Antibody Fv variants against a BolA family transcriptional regulator

The target was a BolA family transcriptional regulator from Gammaproteobacteria. Its site was a largely helical surface, bordered by loops, on which glutamates lay among nonpolar side chains.

Target sequence: MTDNEIIELIQAELPDARVRPDGEGCNFRIAVTSDAFVGKSLLQQHQILNRILKPALESGELHAVTYDTRTPDS

Starting Fv: VH: EVQLVESGGGLVQPGRSLRLSCTASGFTFFVYVISWVRQAPGKGLEWVAEISIELRDYHTEYAESVKGRFTISRDDSKSIVYLQMNSLRTEDTALYYCTRSRPRPRGPPPEGYQGMPVWGKGTTVTVSS VL: DIQMTQSPSSVSASVGDRVTITCRASQSISSYLNWYQQKPGKAPKLLIYAASTLRSGVPSRFSGSGSGTDFTLTISSLQPEDFASYFCQQNYSSPYTFGGGTKVEME

Residues were numbered sequentially along each chain. At the start, heavy-chain Thr28, Val31 and Tyr32 gathered around target Glu5, while heavy-chain Phe30 and Leu55 supplied further packing. Heavy-chain Arg102 paired with target Glu8, and heavy-chain Arg56 and Arg106 with target Glu13. Each mutant was compared with its parent, the best design up to that point. All structures and effects on binding were computed, and are plausible estimates rather than measurements.

1. Leucine in place of heavy-chain Gly112 gave a large predicted gain in affinity. The glycine, in CDR-H3, had made no lasting contact, whereas leucine rested against target Pro15, and heavy-chain Pro103 now met target Ala12. Covering these nonpolar surfaces probably accounted for the gain. This mutant became the parent.

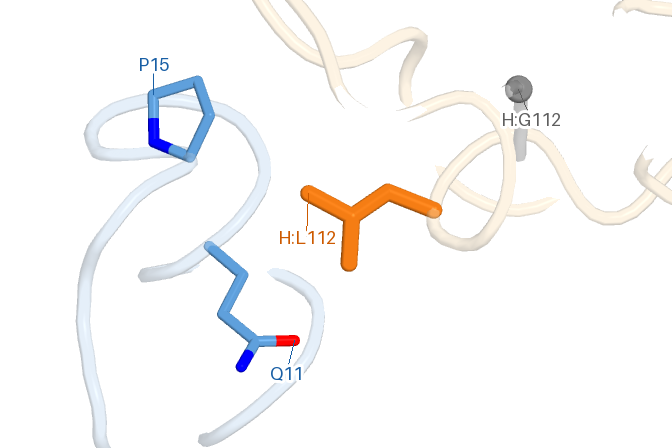
Leucine (orange) in place of heavy-chain Gly112 (gray) is shown with target Gln11 and Pro15 (blue), the parent overlaid on the new pose. Dashes in these pictures mark polar contacts in a single prediction; the text goes by what most predictions agree on, which may be fewer bonds.

2. Valine in place of heavy-chain Ile53, with tyrosine in place of heavy-chain Arg56, was expected to reduce affinity sharply. In CDR-H2, Ile53 had only grazed target Leu9, but Arg56 had formed a salt bridge with target Glu13 and a hydrogen bond to the target Ala12 backbone. The mutant could not be placed reliably. Loss of the charge was a likely cause, although the edits were not separated.

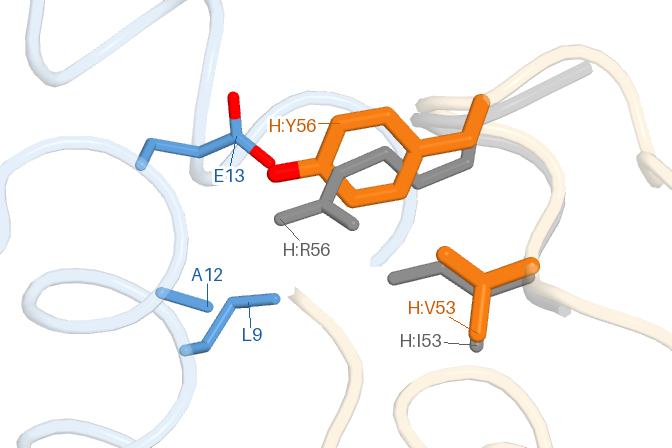
Tyrosine and valine in place of heavy-chain Arg56 and Ile53 are overlaid on the parent's pose, with target Leu9, Ala12 and Glu13.

3. With tryptophan in place of heavy-chain Arg106 and aspartate in place of heavy-chain Leu112, the modelled interaction became much weaker. Arg106 had paired with target Glu13 and shared a backbone hydrogen bond with target Ala12, while Leu112 had covered target Pro15. No dependable pose emerged. Both edits made CDR-H3 less positive, which plausibly suited the acidic site poorly.

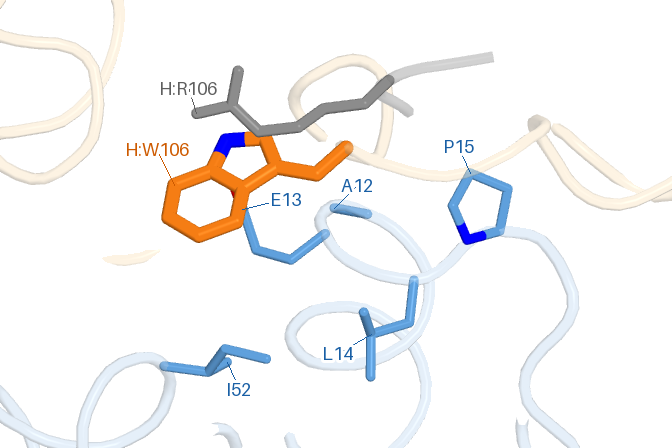
Tryptophan in place of heavy-chain Arg106 is overlaid on the parent's pose, with target Ala12, Glu13, Leu14, Pro15 and Ile52.

4. Isoleucine in place of heavy-chain Phe27 and phenylalanine in place of heavy-chain Tyr32 were together predicted to be severely damaging. Both lay in CDR-H1, where Phe27 had brushed target Glu5 and Tyr32 had hydrogen-bonded to it. Phenylalanine lacks the hydroxyl for that bond, but with paired edits and an uncertain pose the cause remained open.

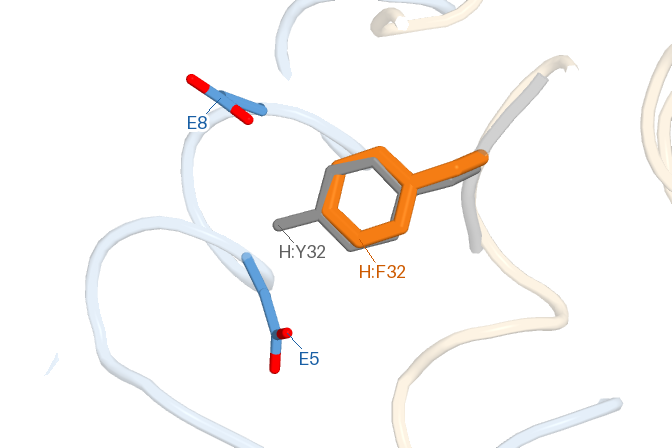
Phenylalanine in place of heavy-chain Tyr32 is overlaid on the parent's pose, with target Glu5 and Glu8.

5. Asparagine in place of heavy-chain Thr28 brought a large predicted loss. This CDR-H1 threonine had hydrogen-bonded to target Glu5 through both backbone and side chain, and had leaned on target Glu61. The mutant had no reliable pose, suggesting that polarity alone could not replace the geometry of threonine's hydroxyl.

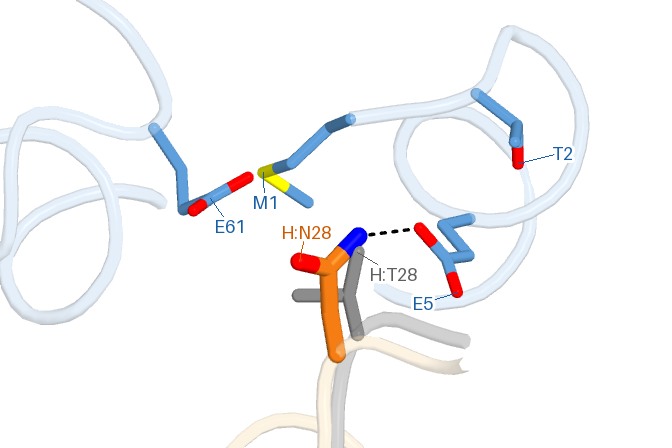
Asparagine in place of heavy-chain Thr28 is shown with target Met1, Thr2, Glu5 and Glu61.

6. Glycine in place of heavy-chain Ser52, with valine in place of heavy-chain Pro109, was expected to enhance affinity. Before and after, position 52 in CDR-H2 had no persistent contact and position 109 in CDR-H3 only skimmed target Pro15. Elsewhere, heavy-chain Tyr32 switched its hydrogen bond from target Glu5 to Glu8, heavy-chain Arg102 and Leu112 engaged target Gln11, and heavy-chain Phe30 left target Ser59. Either edit might have adjusted the loops, and both were carried forward.

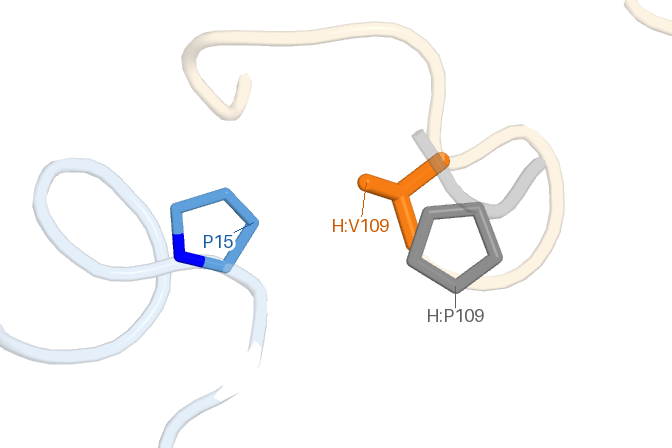
Valine in place of heavy-chain Pro109 is shown with target Pro15.

7. Histidine in place of heavy-chain Leu112 was expected to hurt considerably. Leucine had lain against target Gln11 and Pro15, but histidine kept only Gln11, to which heavy-chain Arg102 no longer hydrogen-bonded. The polar imidazole seemed a poorer partner for the proline ring than an aliphatic side chain.

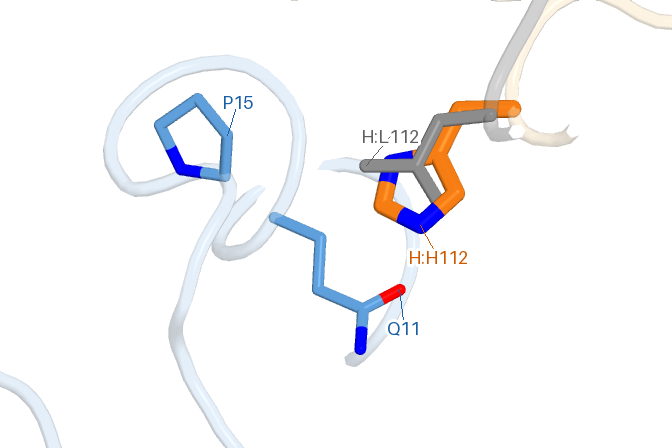
Histidine in place of heavy-chain Leu112 is shown with target Gln11 and Pro15.

8. Leucine in place of heavy-chain Val31 weakened the modelled interaction greatly. The longer CDR-H1 side chain retained target Glu5 and Leu9 and reached Met1, and heavy-chain Phe30 regained target Ser59. However, heavy-chain Tyr32 and Arg102 lost their hydrogen bonds to target Glu8 and Gln11, respectively. The extra bulk may have disturbed the fit, though these mixed changes did not clearly explain the loss.

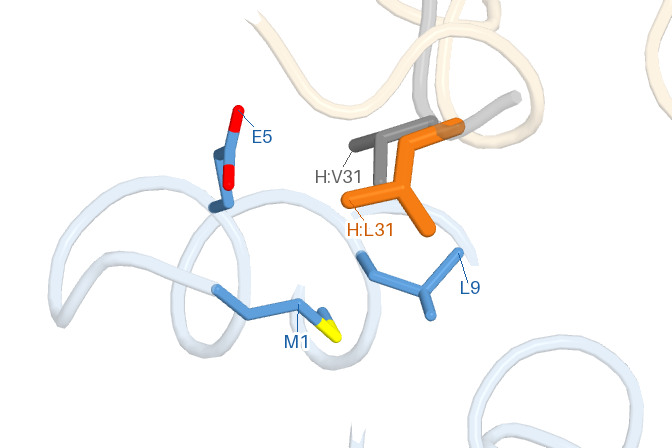
Leucine in place of heavy-chain Val31 is shown with target Met1, Glu5 and Leu9.

9. Proline in place of heavy-chain Glu54, serine in place of light-chain Thr53 and threonine in place of light-chain Ser94 were jointly predicted to be advantageous. Position 54 in CDR-H2 still just grazed target Pro55, and the CDR-L2 and CDR-L3 positions remained without stable contacts. Heavy-chain Phe30 gained target Ser59, while heavy-chain Tyr32 lost its bond to target Glu8 and heavy-chain Arg102 and Leu112 released target Gln11. Removing a carboxylate that had started near target Glu58 may have eased repulsion, but no mutant isolated this. All three edits were kept.

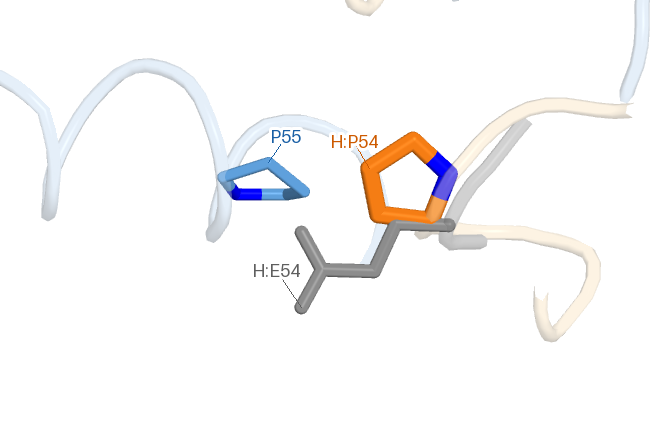
Proline in place of heavy-chain Glu54 is shown with target Pro55.

10. Asparagine in place of heavy-chain Val31 and alanine in place of heavy-chain Arg106 produced a steep predicted loss. The Fv adopted another pose, with position 31 moving from target Glu5 to Pro15 and Asp16. Ala106 made a backbone hydrogen bond to target Glu13 but could not replace the salt bridge. Either edit could have unseated the Fv.

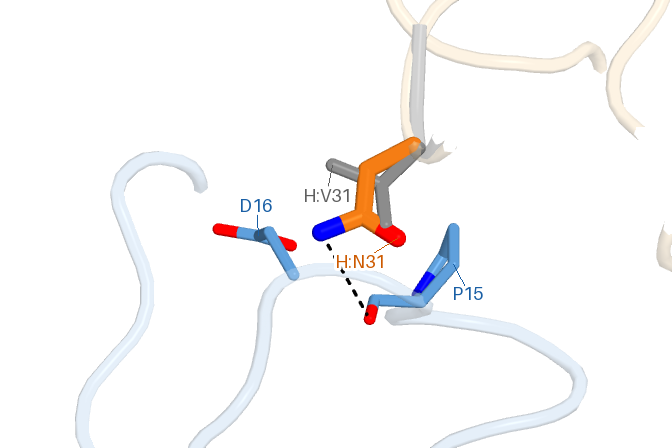
Asparagine in place of heavy-chain Val31 is shown with target Pro15 and Asp16, the parent overlaid on the new pose.

11. Histidine in place of heavy-chain Tyr32, with leucine in place of heavy-chain Pro105, was expected to reduce affinity markedly. Tyr32 had pressed against target Glu5, and Pro105 in CDR-H3 had lightly touched target Gln11 and Ala12. The mutant's placement was uncertain, and a smaller ring or a more flexible loop might each have contributed.

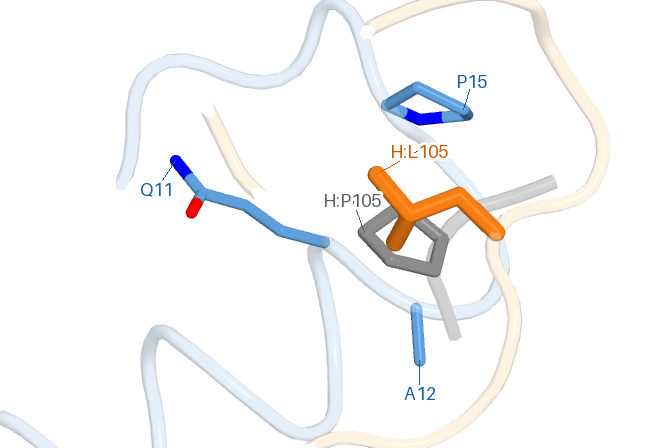
Leucine in place of heavy-chain Pro105 is shown with target Gln11, Ala12 and Pro15.

12. Aspartate in place of heavy-chain Thr28 was predicted to be highly damaging. Threonine had hydrogen-bonded to target Glu5 and contacted Met1 and Glu61, whereas aspartate held no contact in an altered pose. Repulsion from the glutamates was plausible, but the loss with neutral asparagine also pointed to a need for threonine's shape.

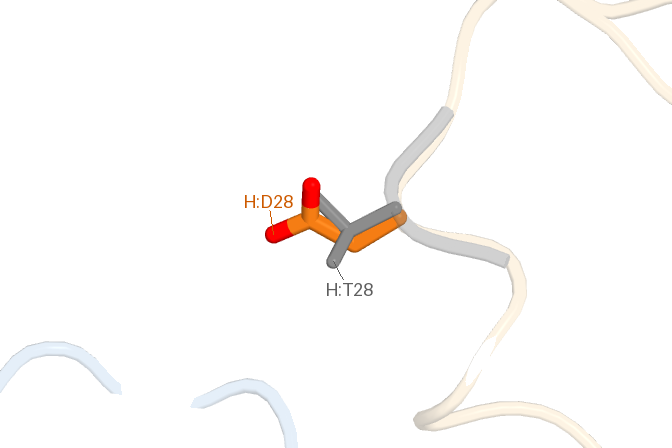
Aspartate in place of heavy-chain Thr28 is shown with the parent overlaid on the new pose.

13. Histidine, serine and proline in place of heavy-chain Ile53, Pro105 and Arg106, respectively, left the modelled interaction far weaker. Ile53 and Pro105 had made only glancing contacts, while Arg106 had held target Ala12 and Glu13. No trustworthy pose was obtained. The missing arginine was an obvious suspect, although this mutant could not apportion the effect.

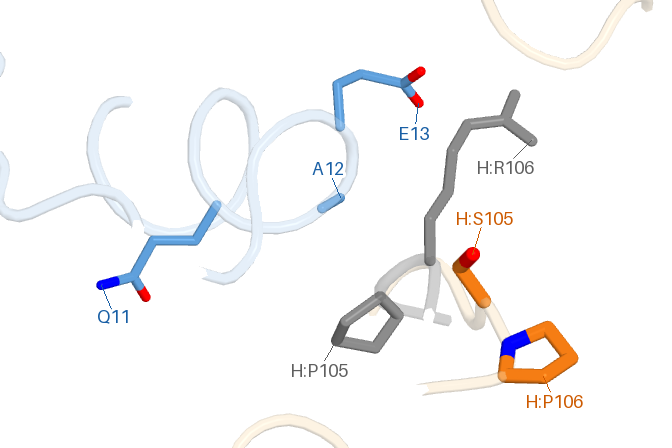
Proline and serine in place of heavy-chain Arg106 and Pro105 are overlaid on the parent's pose, with target Gln11, Ala12 and Glu13.

14. Proline in place of heavy-chain Arg106, on its own, was expected to hurt badly. It settled against target Pro15, giving up the salt bridge to Glu13 and the backbone bond to Ala12. A restored hydrogen bond from heavy-chain Tyr32 to target Glu8 did not compensate. The arginine therefore appeared to be an anchor, though proline may also have distorted the loop.

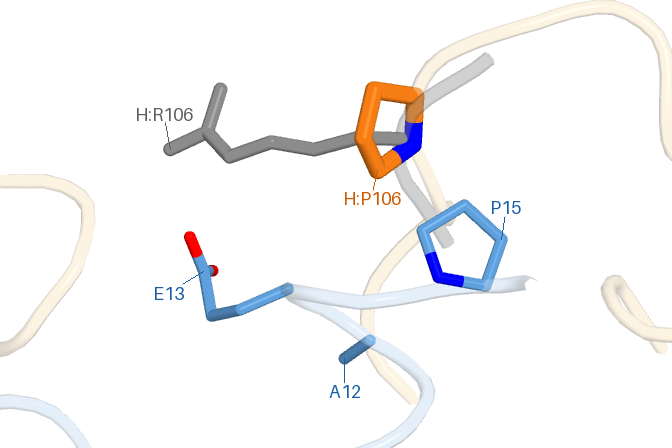
Proline in place of heavy-chain Arg106 is shown with target Ala12, Glu13 and Pro15.

15. Alanine in place of heavy-chain Pro103 led to a large predicted loss. The proline had sat against target Ala12, while alanine scarcely reached target Pro15 in a changed pose. The ring probably provided both a nonpolar contact and a restraint on CDR-H3.

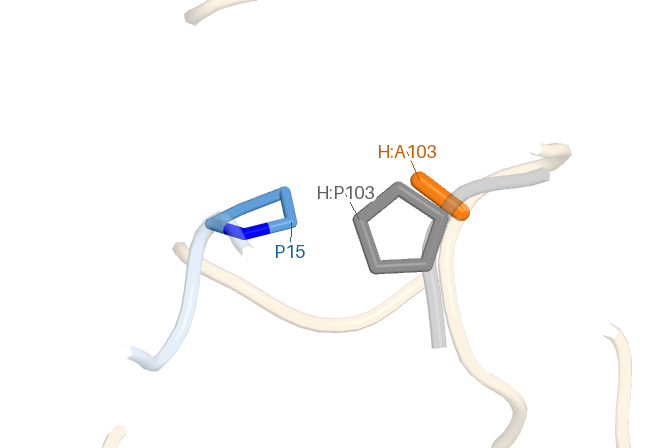
Alanine in place of heavy-chain Pro103 is shown with target Pro15, the parent overlaid on the new pose.

16. Arginine in place of heavy-chain Leu55 was expected to reduce affinity substantially. This CDR-H2 leucine had lain against target Glu13 and Ile52. The Fv was repositioned, with arginine forming a salt bridge to target Glu8 and touching Gln11. Even on an acidic surface, added positive charge apparently could not replace nonpolar packing.

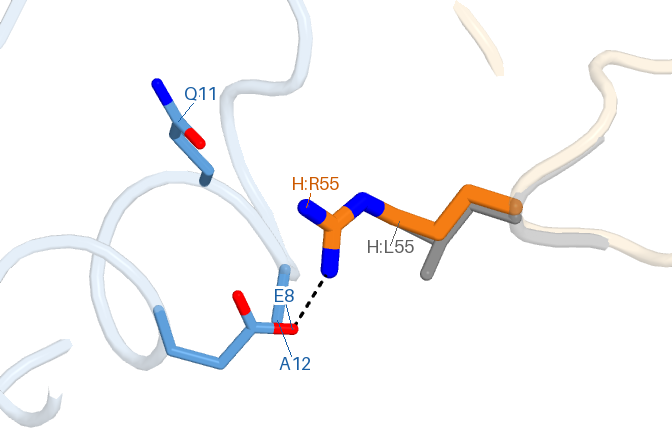
Arginine in place of heavy-chain Leu55 is shown with target Glu8, Gln11 and Ala12, the parent overlaid on the new pose.

17. With leucine in place of heavy-chain Phe29, the modelled interaction grew stronger. Neither residue contacted the target consistently, so the effect was presumably indirect, through the shape of CDR-H1. Heavy-chain Tyr32 gained packing and a hydrogen bond with target Glu8, and heavy-chain Arg102 exchanged a hydrogen bond to the target Glu8 backbone for one to Gln11. Heavy-chain Thr28 and Phe30 drew away from target Glu61 and Ser59, respectively. The edit was retained.

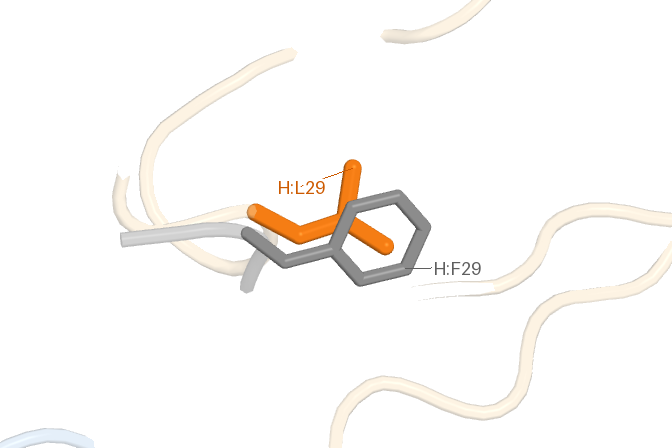
Leucine in place of heavy-chain Phe29 is shown in close-up.

Mutant 17 was the best design overall, with a confidently modelled interface and a large predicted gain over the start. It combined heavy-chain Leu29, Gly52, Pro54, Val109 and Leu112 with light-chain Ser53 and Thr94.

Final Fv: VH: EVQLVESGGGLVQPGRSLRLSCTASGFTLFVYVISWVRQAPGKGLEWVAEIGIPLRDYHTEYAESVKGRFTISRDDSKSIVYLQMNSLRTEDTALYYCTRSRPRPRGPVPELYQGMPVWGKGTTVTVSS VL: DIQMTQSPSSVSASVGDRVTITCRASQSISSYLNWYQQKPGKAPKLLIYAASSLRSGVPSRFSGSGSGTDFTLTISSLQPEDFASYFCQQNYSTPYTFGGGTKVEME

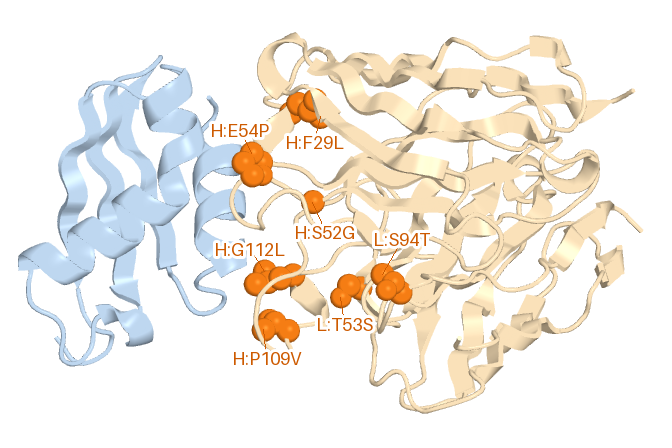
The final complex is shown with the target pale blue, the Fv pale orange and side chains that differ from the start as orange spheres.

The predictions favored a heavy-chain interface that met the target's glutamates with well-placed polar groups. Heavy-chain Arg56 and Arg106 paired with target Glu13, heavy-chain Arg102 and the Tyr32 hydroxyl engaged target Glu8, and heavy-chain Thr28 held target Glu5. Of these, only Thr28 and Arg106 were edited singly. Nonpolar heavy-chain residues were favored around them: Leu112 against target Pro15, Pro103 against target Ala12, Leu55 against target Ile52 and a compact Val31 beside target Glu5. Heavy-chain Phe30, never varied, covered target Pro55 and Ala56. Within the heavy chain, the predictions argued against removing the arginines, replacing Thr28 or Pro103, enlarging Val31, or making positions 55 and 112 polar. Room for predicted gains lay instead at positions that began with little or no contact.